# Side-chain preferences of a minibinder against a Serratia DinI family protein

A phenylalanine on a target helix meets a row of binder side chains at this site. The target is a DinI family protein from an unclassified Serratia, and the minibinder has 93 residues. All structures and binding changes here come from computation, not laboratory measurement.

Target: MRITLSIDTKNPAFPKDSLTIVQNELNRRVSKKLPGAEAVVKSSSISDLKCDDMKEAQQKIARALVEEMFEEADQWLVTDIWRH

Starting binder: SSMREAIAYLQVVFLLRQVLLLQGRKLGLSEEEVQRRAEKLARALRDLDVRRAMMRAYAELMEEFGGVVDDAFLDEFARRVREIYDAWAERNQ

In silico complex, binder last:
Amino acid sequence: MRITLSIDTKNPAFPKDSLTIVQNELNRRVSKKLPGAEAVVKSSSISDLKCDDMKEAQQKIARALVEEMFEEADQWLVTDIWRH
Amino acid sequence: SSMREAIAYLQVVFLLRQVLLLQGRKLGLSEEEVQRRAEKLARALRDLDVRRAMMRAYAELMEEFGGVVDDAFLDEFARRVREIYDAWAERNQ
């Protein structure tokens, strides 16, 4: 089971350490909700979420997990500003 | 779509993080003072009207500045964020 999150980090709103910050948070959430799945965050010209070796139900969990992570960005980017 | 909107919010929150850190350095704020400001901002962001206002400000500035996020952009964004926060705080305090 593998989740690949691609983010277009050429957007100037993203600092150079943005991939590492997002990777750490995605790892934390995936380890809880989809134990045994590998999570990869990478830079790409197209932002996308790809699920490999996952059943339909697992893919729905993964997509919901990523949407929730982004919805809660103020929690892990602003409230925890000094933990990164 | 949901993904496009979610990424736009992520972009806005990364910018808010940068504004908090920059202002903390400019004003000589302690880590604790920056953290308190961050917590106040995070609380306001739970209000959907605040979130939408900050997203709109970001989109308008991106259009006005031709997609370039420079110091002038960040100064104007910080000013808009302060206005949105102050209006929210006045209505909710």
């Amino acid at each position: 089971m593998r989740i690949t999150l691609s983010i277009d980090t050429k957007n100037p709103a993203f600092p150079k350490d943005s991939l590492t910050i997002v990777q750490n948070e995605l790892n934390r959430r995936v380890s809880k909700k989809l134990p045994g799945a590998e999570a990869v965050v990478k830079s790409s010209s197209i932002s996308d979420l790809k699920c490999d070796d996952m059943k339909e139900a697992q893919q729905k969990i993964a997509r919901a997990l990523v949407e929730e992570m982004f919805e809660e960005a103020d929690q892990w980017l602003v409230t925890d500003i000094w933990r990164h | 779509s949901s993904m496009r909107e979610a990424i736009a919010y992520l972009q806005v929150v990364f910018l808010l993080r940068q504004v908090l850190l920059l202002q903390g350095r400019k004003l000589g704020l302690s880590e604790e003072e920056v953290q308190r400001r961050a917590e106040k901002l995070a609380r306001a962001l739970r209000d959907l009207d605040v979130r939408r206002a900050m997203m709109r400000a970001y989109a308008e500035l991106m259009e006005e500045f031709g997609g370039v996020v420079d110091d002038a952009f960040l100064d104007e964004f910080a000013r808009r964020v302060r206005e949105i926060y102050d209006a929210w705080a006045e209505r909710n305090q």

The binder's first helix lies across target F70, F14 and L77, while its second meets target D74, V78 and W82. Each variant is built on, and compared with, the best design so far, called the current lead.

## 1. L10V and V13I

Binder L10 rests against target F14, F70 and W76, and binder V13 against target A73 and L77. With L10V and V13I, engagement will likely be impaired, so both are dropped. Isoleucine adds target D74, but valine keeps only F70. Lost aromatic packing may be responsible, although neither mutation is isolated.

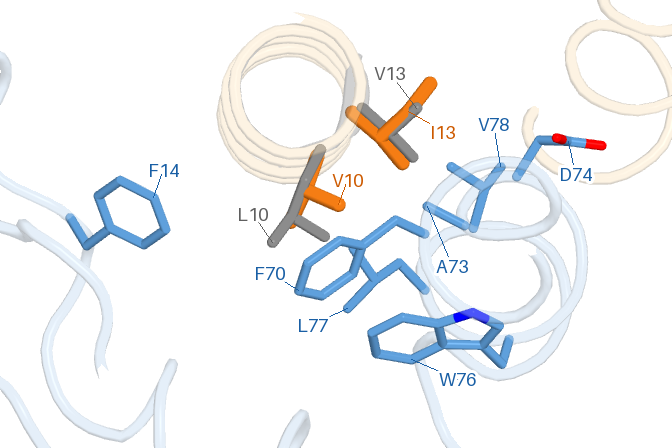
L10V and V13I near target F14, F70, W76 and L77, with old side chains gray, new ones orange and target residues blue. Each close-up shows one of several predicted models, with close polar atoms joined by dashes; only those that persist from model to model count as bonds in the text.

## 2. L10Q

L10Q alone puts an amide among those three aromatic rings. Predicted binding strength is lower than for the current lead, and leucine stays. Glutamine touches target F14, F70 and A73 but misses W76, suggesting that this hydrophobic pocket accommodates a polar group poorly.

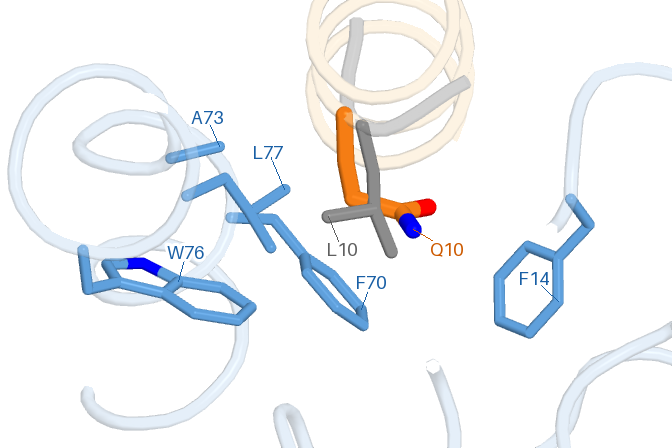
L10Q with target F14, F70, A73 and W76.

## 3. A38L

Binder A38, in the second helix, contacts target V78. Probably, A38L leaves binding about as tight, and it is not retained. Leucine also reaches target I81, so there appears to be room here but little reward for filling it.

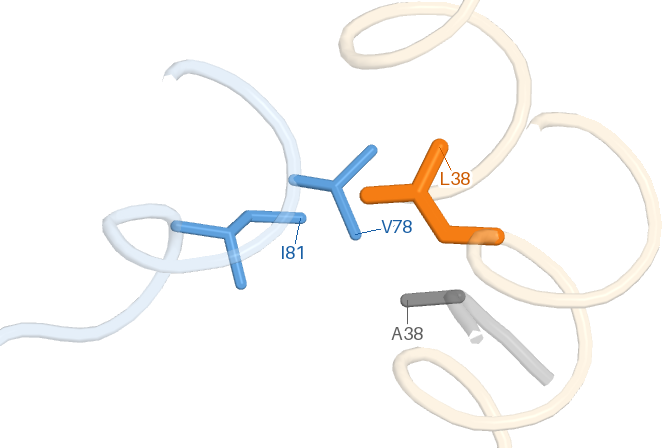
A38L with target V78 and I81.

## 4. Q11A

Binder Q11 lies against target F14. Q11A is predicted to favor binding and becomes the current lead. Alanine preserves the contact, while binder M62 now meets target P12. A nonpolar group may suit the neighboring ring better than an amide does.

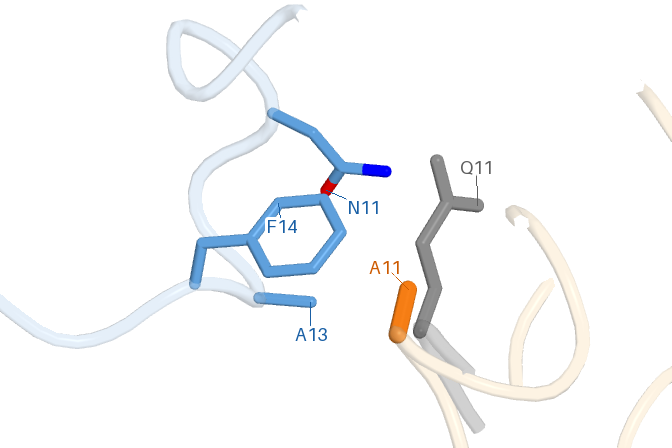
Q11A beside target N11, A13 and F14.

## 5. A11I

A11I enlarges the side chain just placed against target F14. Binding is expected to stay level, so alanine remains. Isoleucine touches target N11 as well, implying that nonpolar character matters more here than small size.

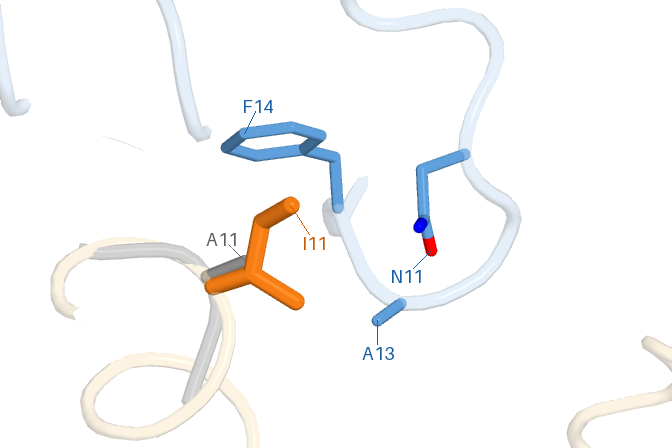
A11I beside target N11, A13 and F14.

## 6. A11T and Q18V

Binder A11 contacts target F14, and binder Q18 grazes target P15 in the current lead. Modelled binding deteriorates after A11T and Q18V, and both are discarded. Threonine keeps F14, valine only brushes target A13, and binder M62 loses target P12. Renewed polarity at position 11 or loss of the glutamine amide could explain this.

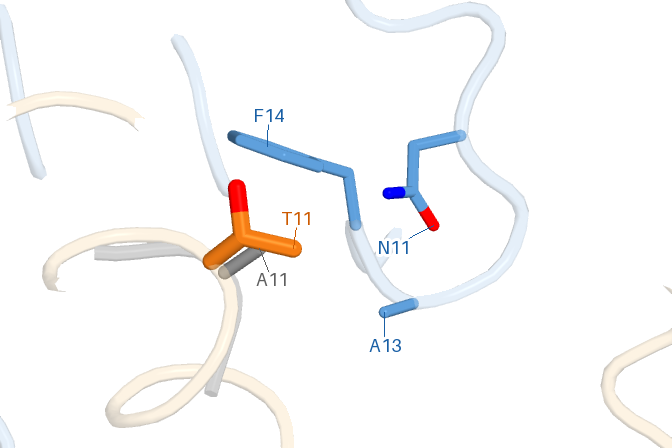
A11T beside target N11, A13 and F14.

## 7. L15I

Binder L15 sits against target A13, in a loop. If the binder takes on L15I, engagement will likely be preserved; the current lead stands. Isoleucine makes the same contact, which seems insensitive to where the side chain branches.

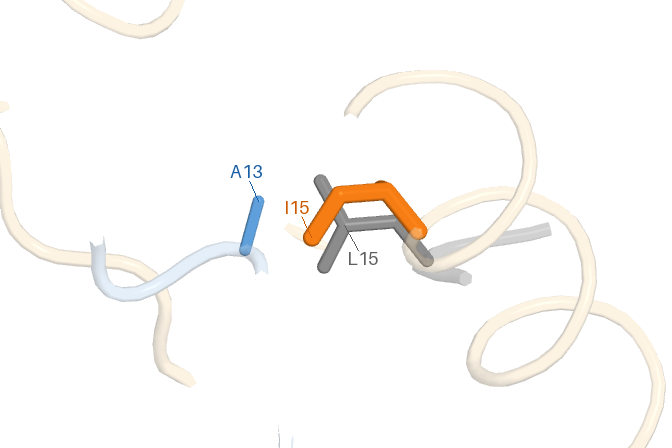
L15I beside target A13.

## 8. V13A and E31R

Binder V13 touches target A73 and L77, while binder E31 lies against target W82 and hydrogen-bonds to it through the backbone. With V13A and E31R, predicted binding strength is higher, and both carry forward. The new residues keep these contacts. Alanine may let the helix settle more comfortably, or arginine may suit the tryptophan ring, but their contributions cannot be separated.

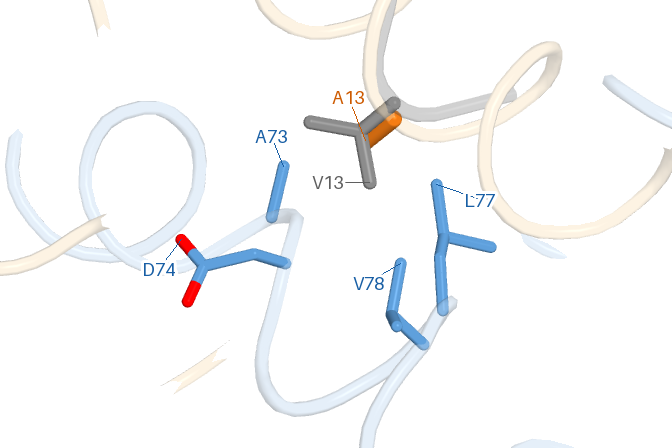
V13A with target A73, D74, L77 and V78.

## 9. L10Y and A13E

Binder L10 occupies the aromatic pocket, and binder A13 faces target A73 and L77. Probably, L10Y and A13E leave the binder holding far less tightly, and both are rejected. No reliable bound arrangement emerges. Tyrosine might crowd the pocket, and glutamate might be repelled by target D74.

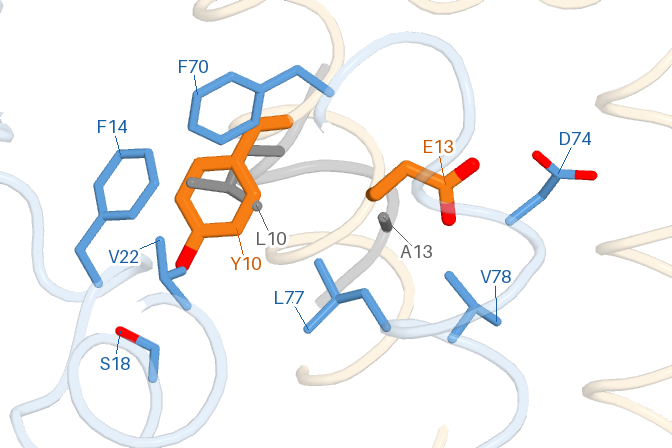
L10Y and A13E near target F14, F70, D74 and L77.

## 10. L15F and L21I

Binder L15 touches target A13, and binder L21 spans target I81 and W82. Together, L15F and L21I are predicted to disfavor binding strongly, so the leucines stay. Phenylalanine keeps its partner, but isoleucine loses W82, and binder M3 leaves target S47 and D48. Either change of shape could displace the first helix.

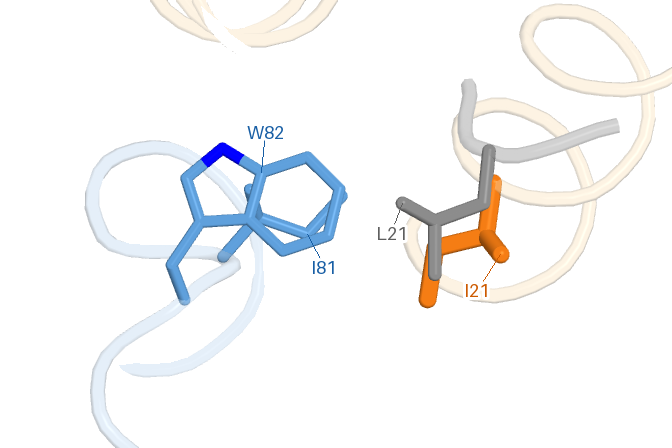
L21I with target I81 and W82.

## 11. A13R and A38S

Binder A13 contacts target A73 and L77, and binder A38 contacts target V78. Once A13R and A38S are introduced, binding is expected to decrease, and neither is kept. Arginine forms a salt bridge with target D74 but gives up L77, while serine only skims D74 and V78. The charge pair apparently fails to compensate for weaker hydrophobic packing.

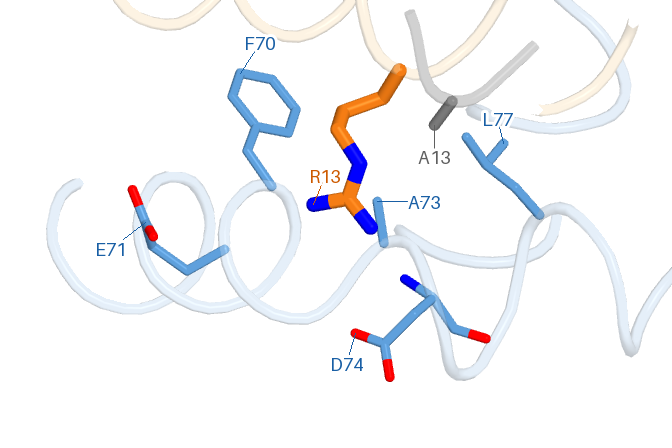
A13R with target A73, D74 and L77.

## 12. A6Q and R43P

Binder A6 touches target F70, whereas binder R43, in the second helix, has no persistent partner. Computed binding improves after A6Q and R43P, giving a new current lead. Glutamine keeps F70, and proline makes no lasting contact. Elsewhere, binder L16, V34 and R51 gain target V78, I81 and E71, respectively. Proline often bends helices and might adjust the fit, but neither mutation can be credited alone.

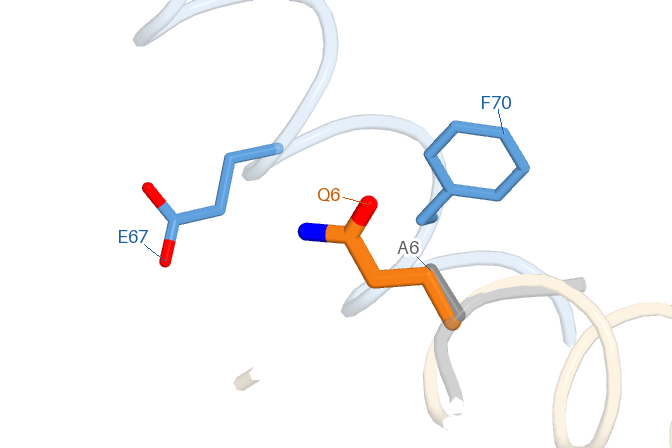
A6Q beside target E67 and F70.

## 13. R17W and R46H

Binder R17 lies along target L77 and I81 and hydrogen-bonds to their backbones; binder R46 forms a salt bridge with target D74. With R17W and R46H, engagement will likely be severely impaired, so both arginines remain. Tryptophan contacts target V78, I81 and W82 without those hydrogen bonds, and histidine merely grazes target Q75. Losing both sets of polar interactions plausibly outweighs the added packing.

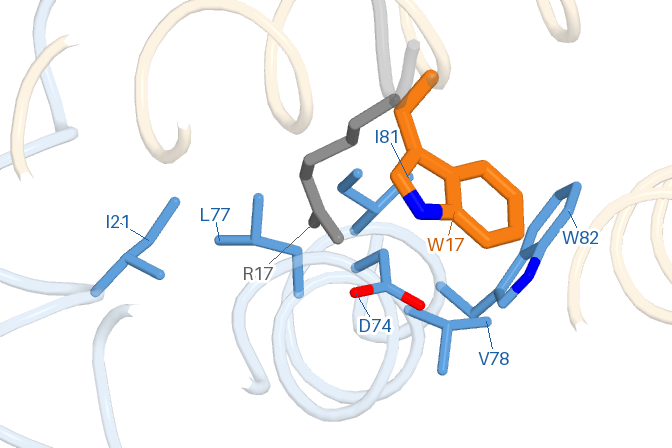
R17W with target L77, V78, I81 and W82.

## 14. A42R and L45F

Binder A42 lightly brushes target T79, and binder L45 rests on target D74. Predicted binding strength with A42R and L45F is lower, and the pair is set aside. The new side chains touch T79 and D74, but binder L20 and V34 lose target I81, and binder R31 loses its hydrogen bond to W82. Added bulk may lever the second helix away.

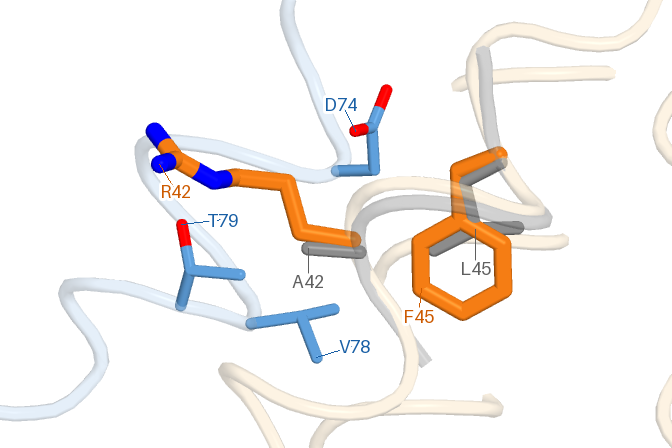
L45F and A42R with target D74, V78 and T79.

## 15. L22Y and K26R

Binder L22 and K26, late in the first helix, make no sustained target contact. Probably, L22Y and K26R leave binding about as tight, and the current lead stands. The replacements also remain clear of the target, which presumably explains the tolerance.

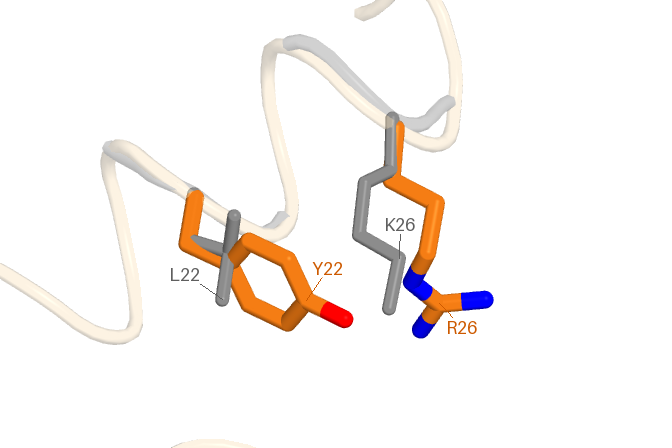
L22Y and K26R, with no target residue close enough to be drawn.

## 16. Q6W and L41D

Binder Q6 contacts target F70, and binder L41 just reaches target V78. Q6W and L41D have a neutral predicted influence on binding and are not adopted. Tryptophan spreads over target V66, E67 and F70, while aspartate has no regular partner. Binder M3 loses F70 and binder A38 loses V78, so gains and losses may cancel.

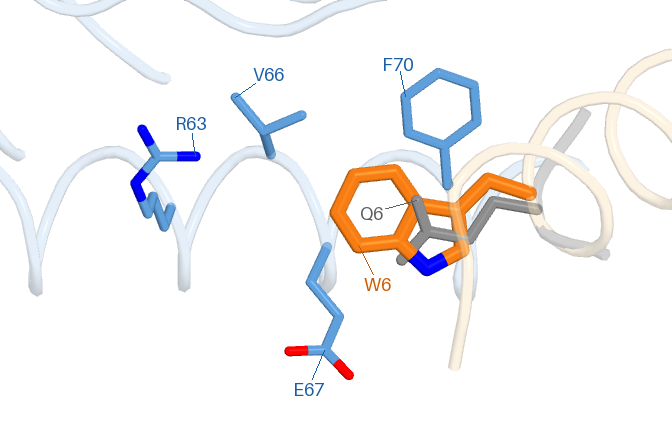
Q6W with target V66, E67 and F70.

## What the target asks of a binder

The best design is variant 12, carrying A6Q, Q11A, V13A, E31R and R43P. Its complex is confidently modelled, and its predicted binding is far better than that of the starting binder.

Final binder: SSMREQIAYLAVAFLLRQVLLLQGRKLGLSREEVQRRAEKLAPALRDLDVRRAMMRAYAELMEEFGGVVDDAFLDEFARRVREIYDAWAERNQ

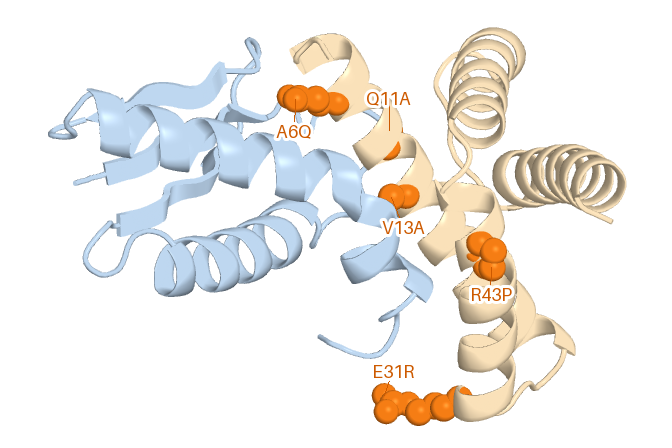
The final complex, with the target pale blue, the binder pale orange and side chains differing from the start as orange spheres.

The predictions favor a hydrophobic first-helix face: leucine at binder position 10 among target F14, F70 and W76, a nonpolar residue at 11, and alanine at 13 against target A73 and L77. Binder F14 also packs extensively, although it is never varied. Toward the target's C-terminus, they favor binder L21 and R31 against W82, with R17 bonding to the target backbone. Binder R46 and R51 complement acidic target D74. Binder Q6 and P43 are favored as a pair, whereas positions 22 and 26 appear permissive.

The predictions discourage glutamine at binder position 10. Less certainly, because the evidence comes from paired mutations, they discourage valine or tyrosine there, charge at 13, phenylalanine at 15 with isoleucine at 21, bulk at 42 and 45, and replacing the arginines at 17 and 46.